# Editing a nanobody against holo-[acyl-carrier-protein] synthase

The target is holo-[acyl-carrier-protein] synthase from Ignavibacteriota.

Target sequence: MVEGVGIDIIEVSRIQKSIEDYGELFKDKVFTREEKAYCSEKPFPYQHYAARFAAKEAFSKATGTGWNDTFSWQEVEVINEASGKPYLRLRGLALKNVGRKRVFLSLSHSGDYVAAVVVIEG

Starting nanobody, numbered sequentially rather than by an antibody scheme: QVQLVESGGGVVQPGRSLRLSCAASGSFTLFLSIGWYRQAPGKQRELVASIQVYIGRINYADSVKGRFTISRDNSKNTMYLQMNSLKPEDTAVYYCYAYDDPEGSGGGSYGERYWGQGTQVTVSS

A model of the two together, with the target as the first chain:
Amino acid sequence: MVEGVGIDIIEVSRIQKSIEDYGELFKDKVFTREEKAYCSEKPFPYQHYAARFAAKEAFSKATGTGWNDTFSWQEVEVINEASGKPYLRLRGLALKNVGRKRVFLSLSHSGDYVAAVVVIEG
Amino acid sequence: QVQLVESGGGVVQPGRSLRLSCAASGSFTLFLSIGWYRQAPGKQRELVASIQVYIGRINYADSVKGRFTISRDNSKNTMYLQMNSLKPEDTAVYYCYAYDDPEGSGGGSYGERYWGQGTQVTVSS
Repeated sequence: MVEGVGIDIIEVSRIQKSIEDYGELFKDKVFTREEKAYCSEKPFPYQHYAARFAAKEAFSKATGTGWNDTFSWQEVEVINEASGKPYLRLRGLALKNVGRKRVFLSLSHSGDYVAAVVVIEG
Repeated sequence: QVQLVESGGGVVQPGRSLRLSCAASGSFTLFLSIGWYRQAPGKQRELVASIQVYIGRINYADSVKGRFTISRDNSKNTMYLQMNSLKPEDTAVYYCYAYDDPEGSGGGSYGERYWGQGTQVTVSS
């Protein structure tokens, strides 16, 4: 049974500007070390940073709580399989919030936009 | 460590406007999110408006969309809530807040919230 759906869309250029303006201050608060390593190795890293940002936002919306004191950005991590397929790895309060439910992630990019959809299934 | 001080509350008639201010003792760029909550008598504290500091995305509660505007002046470490077309239902104590999710917590599952003391807004007919 689907128990939650969240979607987010964000401009790659907005993420690029935030990284240019705030650097590691922004990146360290939002992205894990593994996420930063993955994104920075790509030819077009800002698209991948934007995808991770959107995925975390979509997750927070899918839980119905948003970022209002329930869990941190670092607890929701986007991991790519060798095939390139993305999924969410959850830790701490984010994992506790989901419990035994299954979490699905889909990402798409078109022009300057990245979209992320998260589905939580009980 | 960071102190937040609200000002601008008061008693006004319905349909009038007020502008709340929140001055911070430190830079707002040290936070992931800043904004305003309110608490009406007998109710839970609720989000009114927020700014995601690094990307500039602004969110409003549905009940205030189109009437309230959040803004900031980073050079003064001050944020504002312009409240137009006030209704009796807007009567509440308004709190400035800031949220941080410190990376150095060992990847912990918590964040830190900082609250002001609150400023009373009363809309009476």

All structures and binding outcomes described here are computed predictions, not measurements.

## Trial 1: Y54I

Y54, in the binder's CDR2, rests against target Y22, L25, F26 and K29 and makes a backbone hydrogen bond to target S18. Y54I is predicted to weaken binding greatly relative to the parent sequence, the best design so far, and is discarded. No reliable bound structure emerges. Isoleucine is hydrophobic, but probably cannot cover this patch as a broad, flat ring does.

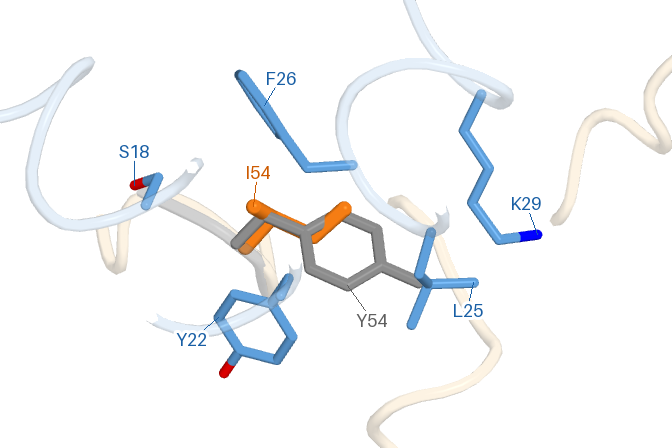
Y54I beside target S18, Y22, L25, F26 and K29, with the old side chain gray, the new one orange and target residues blue. In every panel, a dashed line is a polar contact in that particular model; the description keeps to bonds found in a majority of the models.

## Trial 2: I55V, D101S and G111S

Binder I55 in CDR2 lies against target R14 and F53. In CDR3, D101 hydrogen-bonds to target S72 and the W73 backbone, while G111 has no lasting contact. Calculations indicate that I55V, D101S and G111S together favor complex formation, and all enter the parent sequence.

V55 adds contact with target F26 and a backbone hydrogen bond to R14. S101 keeps the bond to target W73 and trades S72 for Q74, while S111 stays free. The smaller valine may seat CDR2 more closely, though no edit can be credited alone.

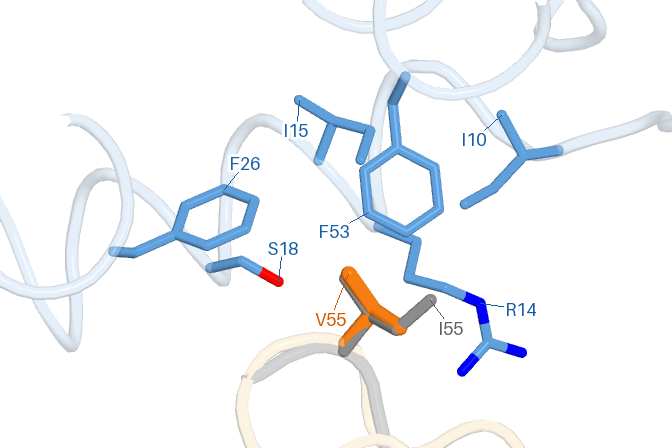
I55V among target I10, R14, I15, S18, F26 and F53.

## Trial 3: V55T, Y99I and S101L

V55T alters the binder residue touching target R14, F26 and F53. In CDR3, Y99I replaces a ring lying on target W67, and S101L a hydrogen-bond partner of target W73 and Q74. Introduced together, they severely impair predicted binding and are dropped. The complex cannot be modelled confidently. Threonine brings a hydroxyl to a largely nonpolar site and leucine adds bulk to a polar one, so several causes are plausible.

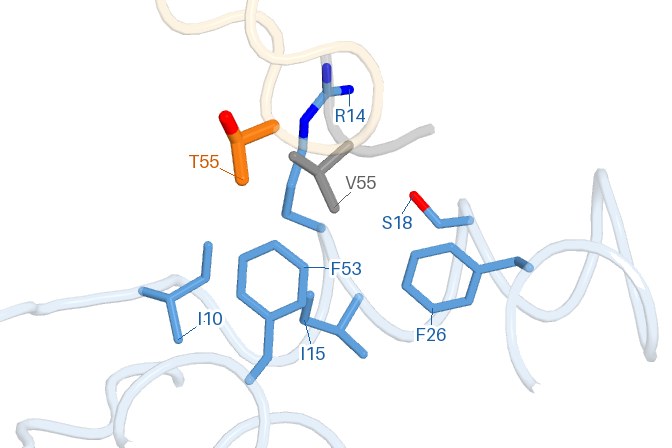
V55T with target I10, R14, I15, S18, F26 and F53.

## Trial 4: L32Q, Y54Q and Y99F

Binder L32 in CDR1 touches target K29 and W73, Y54 covers the patch around target F26, and Y99 meets target W67. The variant carrying L32Q, Y54Q and Y99F is predicted to associate far less readily than the parent sequence, which stands. No dependable binding arrangement appears. Two polar glutamines in hydrophobic sites are likelier causes than the conservative Y99F.

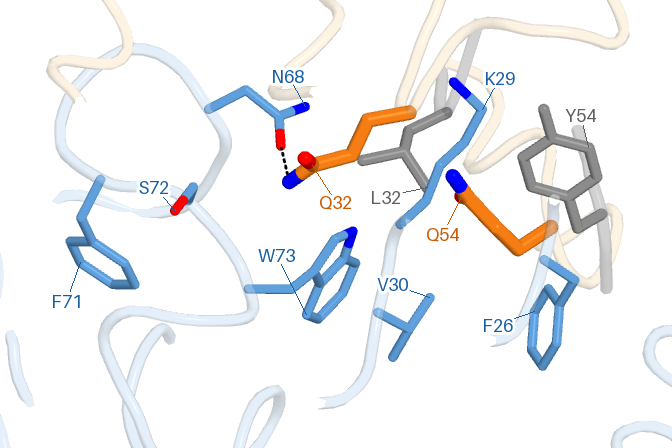
Y54Q and L32Q with target F26, K29, V30, N68, F71, S72 and W73.

## Trial 5: S101G

Binder S101 hydrogen-bonds to target Q74 and the W73 backbone. Compared with the parent sequence, S101G is predicted to bind worse, so serine stays. Glycine holds no stable contact, although neighboring D100 gains a backbone hydrogen bond to target K29. The small polar side chain probably helps anchor CDR3, and glycine may also loosen the loop.

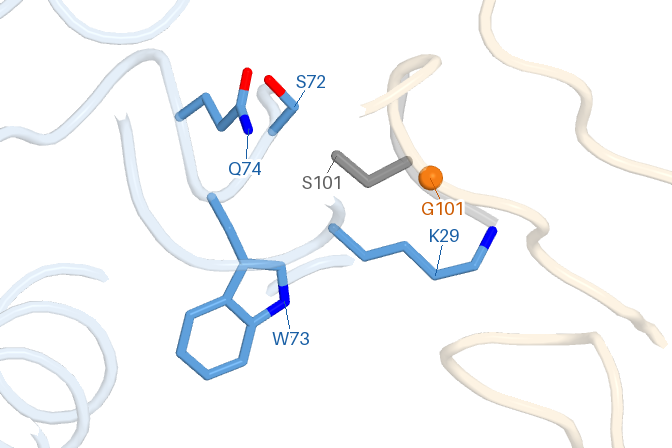
S101G near target K29, S72, W73 and Q74.

## Trial 6: L30F, Y97D and Y110E

Binder L30 in CDR1 bonds through its backbone to target K29. In CDR3, Y97 touches and hydrogen-bonds to target N68, and Y110 grazes target S72. Swapped into the parent sequence, L30F, Y97D and Y110E leave predicted binding about the same and are not retained.

F30 preserves the backbone bond, which needs no particular side chain. D97 loses target N68, while E110 reaches target L93. Either these contacts matter little or their effects cancel.

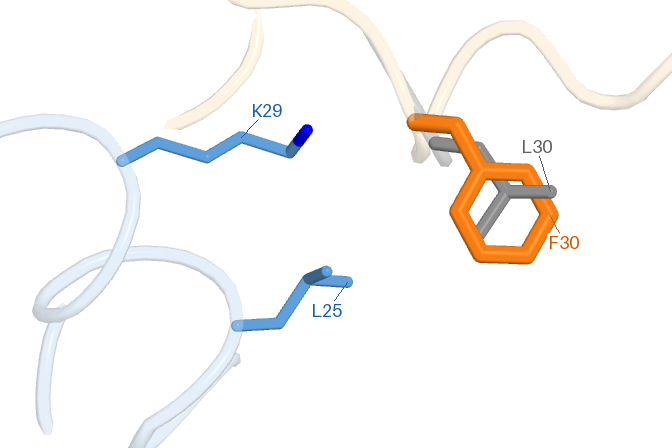
L30F beside target L25 and K29.

## Trial 7: G56S, R57K and G104D

Binder R57 in CDR2 forms salt bridges with target D8 and E57 and a hydrogen bond to the I9 backbone. G56 brushes target R14, and G104 in CDR3 brushes target D28 and Q74. G56S, R57K and G104D weaken predicted binding, and the parent sequence is kept.

K57 retains target D8 and I9 but loses the E57 bridge, and lies near the like-charged K61. S56 gains a hydrogen bond to target R14, and D104 one to R33. Arginine's broader charged group may span both acids better than lysine, though losing two flexible glycines could also matter.

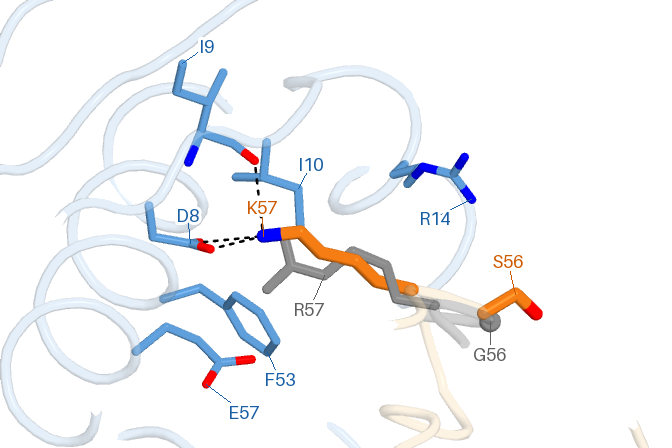
R57K and G56S with target D8, I9, I10, R14, F53 and E57.

## Trial 8: I34M, Y54F and P102F

Binder I34 in CDR1 makes no steady contact, Y54 occupies the patch around target F26, and P102 in CDR3 skims target K29. Calculations indicate that I34M, Y54F and P102F favor complex formation, and all are carried forward.

F54 keeps every contact of the tyrosine, suggesting that the ring matters and the hydroxyl is dispensable. F102 gains a backbone hydrogen bond to target Q74, perhaps aided by releasing proline's constraint, and binder Y99 now meets target W73. M34 remains away from the target. The individual contributions are unresolved.

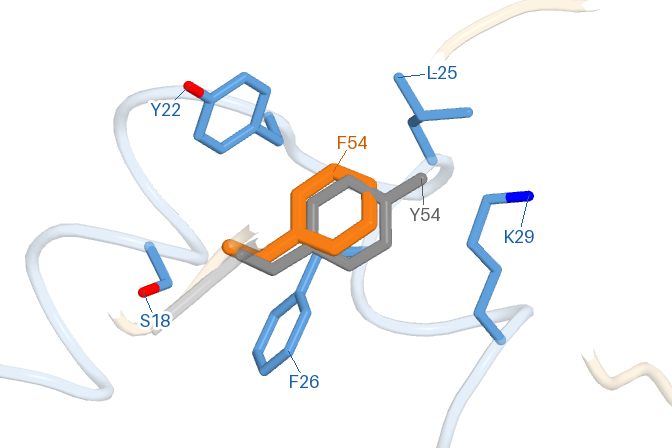
Y54F against target S18, Y22, L25, F26 and K29.

## Trial 9: L30P, L32A and R113D

Binder L30 contacts target Y22 and K29, L32 contacts target K29 and W73, and R113 in CDR3 hydrogen-bonds to the backbone of target W67 and N68. When introduced, L30P, L32A and R113D sharply impair predicted binding and are discarded.

P30 keeps its bond to target K29 and shifts to L25. A32 loses target W73 and scarcely reaches K29, while D113 disengages. Lost hydrophobic bulk at 32 and a reversed charge near target D69 are both plausible causes.

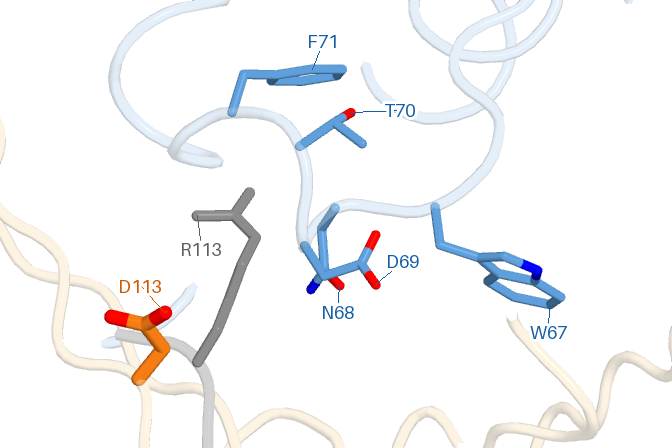
R113D near target W67, N68, D69, T70 and F71.

## Trial 10: L32R, F54V and S105P

L32R replaces the binder leucine against target K29 and W73, F54V the ring on the target's F26 patch, and S105P a CDR3 residue in faint contact with target R33. The variant is predicted to associate much less readily than the parent sequence and is set aside. It yields no trustworthy complex. Ring removal echoes trial 1, and arginine may be repelled by target K29.

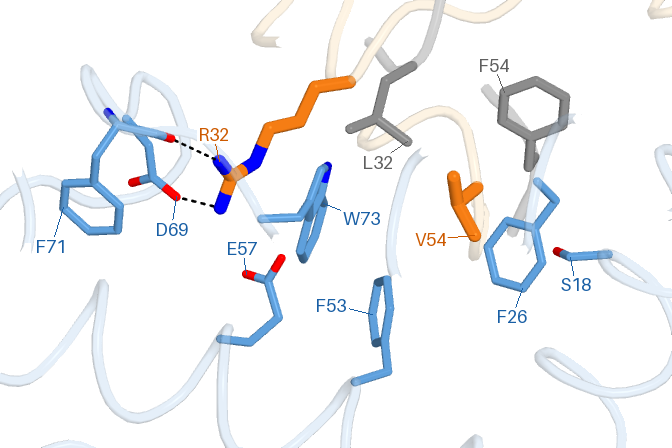
F54V and L32R with target S18, F26, F53, E57, D69, F71 and W73.

## Trial 11: F54V, V55D and G107D

Binder F54 and V55 both touch target F26, with V55 also on R14 and F53. G107 in CDR3 grazes target R33 and R91. With F54V, V55D and G107D, predicted binding is far worse, so the parent sequence remains.

V54 touches target F26 and F53 but loses S18, Y22, L25 and K29. D55 holds only target R14, and D107 merely skims R91. Neither aspartate forms a salt bridge, so the lost hydrophobic contact appears to go uncompensated.

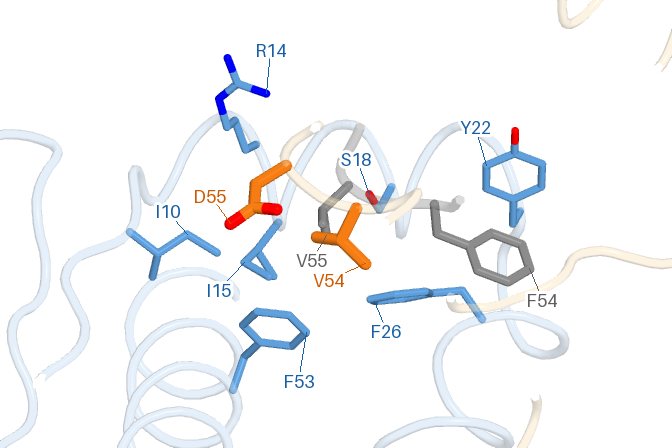
F54V and V55D among target I10, R14, I15, S18, Y22, F26 and F53.

## Trial 12: F54L, D100E and Y110T

Binder F54 spans target Y22, L25, F26 and K29. D100 in CDR3 lies against target K29 in a salt bridge, and Y110 lightly touches target S72 and Q74. Swapping in F54L, D100E and Y110T greatly impairs predicted binding, and none is kept.

L54 loses target L25 and K29. E100 keeps the salt bridge without the close packing, and T110 stays peripheral. Although the edits are not separated, leucine seems another incomplete substitute for the ring.

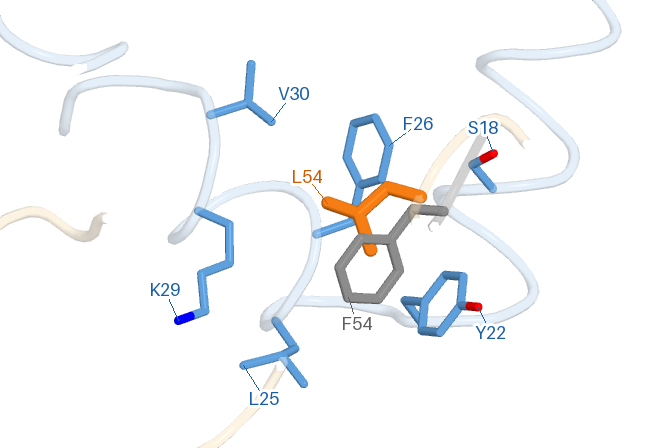
F54L beside target S18, Y22, L25, F26, K29 and V30.

## Trial 13: L32I, S105V and S111R

Binder L32 meets target K29 and W73, S105 brushes target R33, and S111 now rests on target S72. L32I, S105V and S111R leave predicted binding essentially unchanged, and the parent sequence stays.

I32 keeps both partners and adds target V30, suggesting that a similarly sized hydrophobic residue fits. V105 gains a backbone hydrogen bond to target R33, and R111 moves to F71. Packing lost at binder L30, Y99 and D100 may offset these gains.

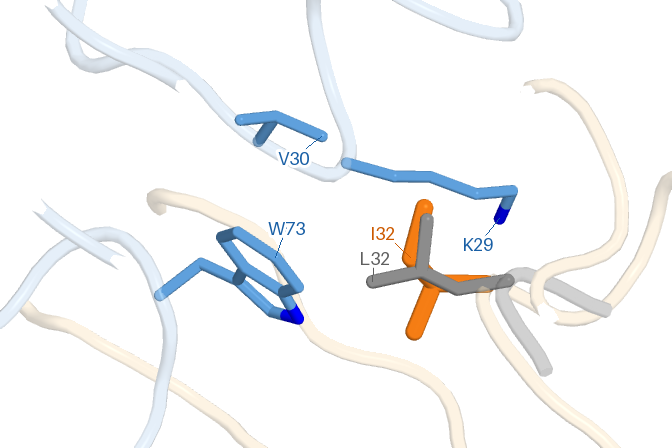
L32I with target K29, V30 and W73.

## Trial 14: S109P

Binder S109 in CDR3 lies against target Q74 and E75. Calculations indicate that S109P favors complex formation, and it joins the parent sequence. Proline keeps both contacts and adds target R91. Binder L32 gains target V30, while R113 loses its bonds to target W67 and N68. Proline may hold the long loop in a shape suited to this surface.

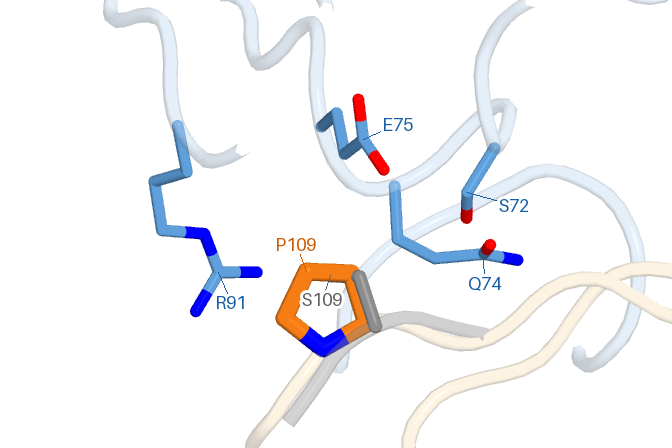
S109P beside target S72, Q74, E75 and R91.

## Trial 15: N59S, S101D and S111D

Binder N59 in CDR2 has no persistent contact. S101 and S111 both touch target S72, and S101 now hydrogen-bonds to the target K29 backbone. Together, N59S, S101D and S111D drastically impair predicted binding and are dropped. No convincing complex emerges. Two nearby aspartates may repel each other, but the starting design accommodates D101, so that edit cannot simply be blamed alone.

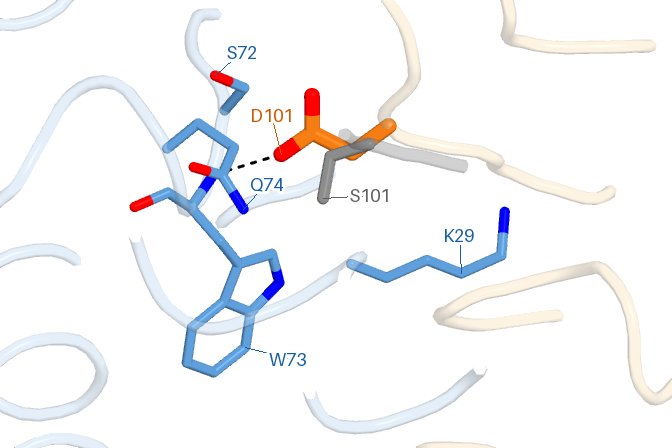
S101D near target K29, S72, W73 and Q74.

## Trial 16: P109I

Binder P109 sits against target Q74, E75 and R91. The P109I variant is predicted to associate less readily than the parent sequence, so proline stays. Isoleucine touches the same residues, but binder S101 and S111 lose target S72, and F102 loses its bond to target Q74. This suggests that proline contributes loop shape as well as nonpolar surface.

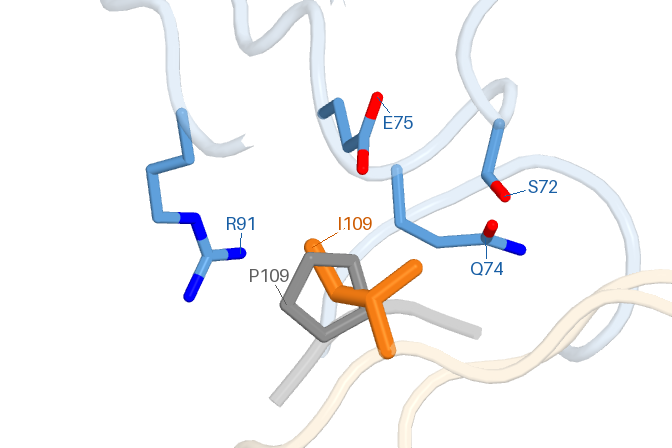
P109I with target S72, Q74, E75 and R91.

## The resulting design

The best design comes from trial 14 and carries I34M, Y54F, I55V, D101S, P102F, S109P and G111S. It is predicted to bind far better than the starting nanobody, with a confidently modelled interface.

Final sequence: QVQLVESGGGVVQPGRSLRLSCAASGSFTLFLSMGWYRQAPGKQRELVASIQVFVGRINYADSVKGRFTISRDNSKNTMYLQMNSLKPEDTAVYYCYAYDSFEGSGGGPYSERYWGQGTQVTVSS

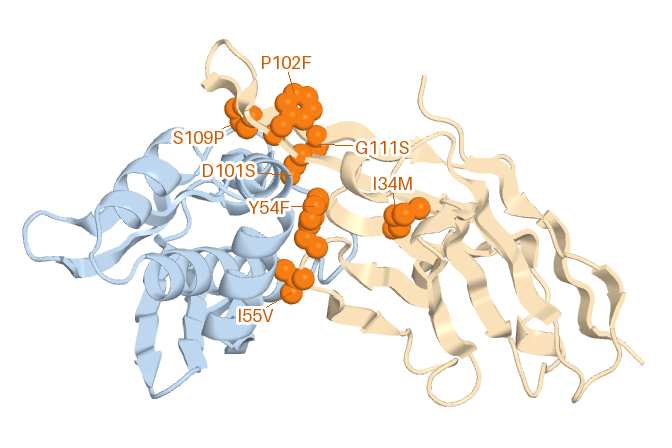
The whole final complex, with the target pale blue, the binder pale orange and side chains that differ from the start as orange spheres.

## What this target wants from a binder

The predictions most clearly favor an aromatic ring at binder position 54, covering target Y22, L25, F26 and K29. Every variant without one fares far worse, although only isoleucine is tested alone. Evidence from combined edits also favors a compact hydrophobic residue at 55 against target F26 and F53, leucine or isoleucine at 32 against target K29, V30 and W73, and arginine at 57 between target D8 and E57.

In CDR3, single edits favor serine over glycine at 101, and proline over serine or isoleucine at 109. The modelled interface also pairs binder D100 with target K29, E103 with target R33 and R91, and R113 with target D69.

The predictions argue against losing the ring at 54, placing polar or charged residues at 32 or 55, or shrinking 32 to alanine. Aspartates at 113, or at 101 and 111 together, are also suspect, although they appear only alongside other edits.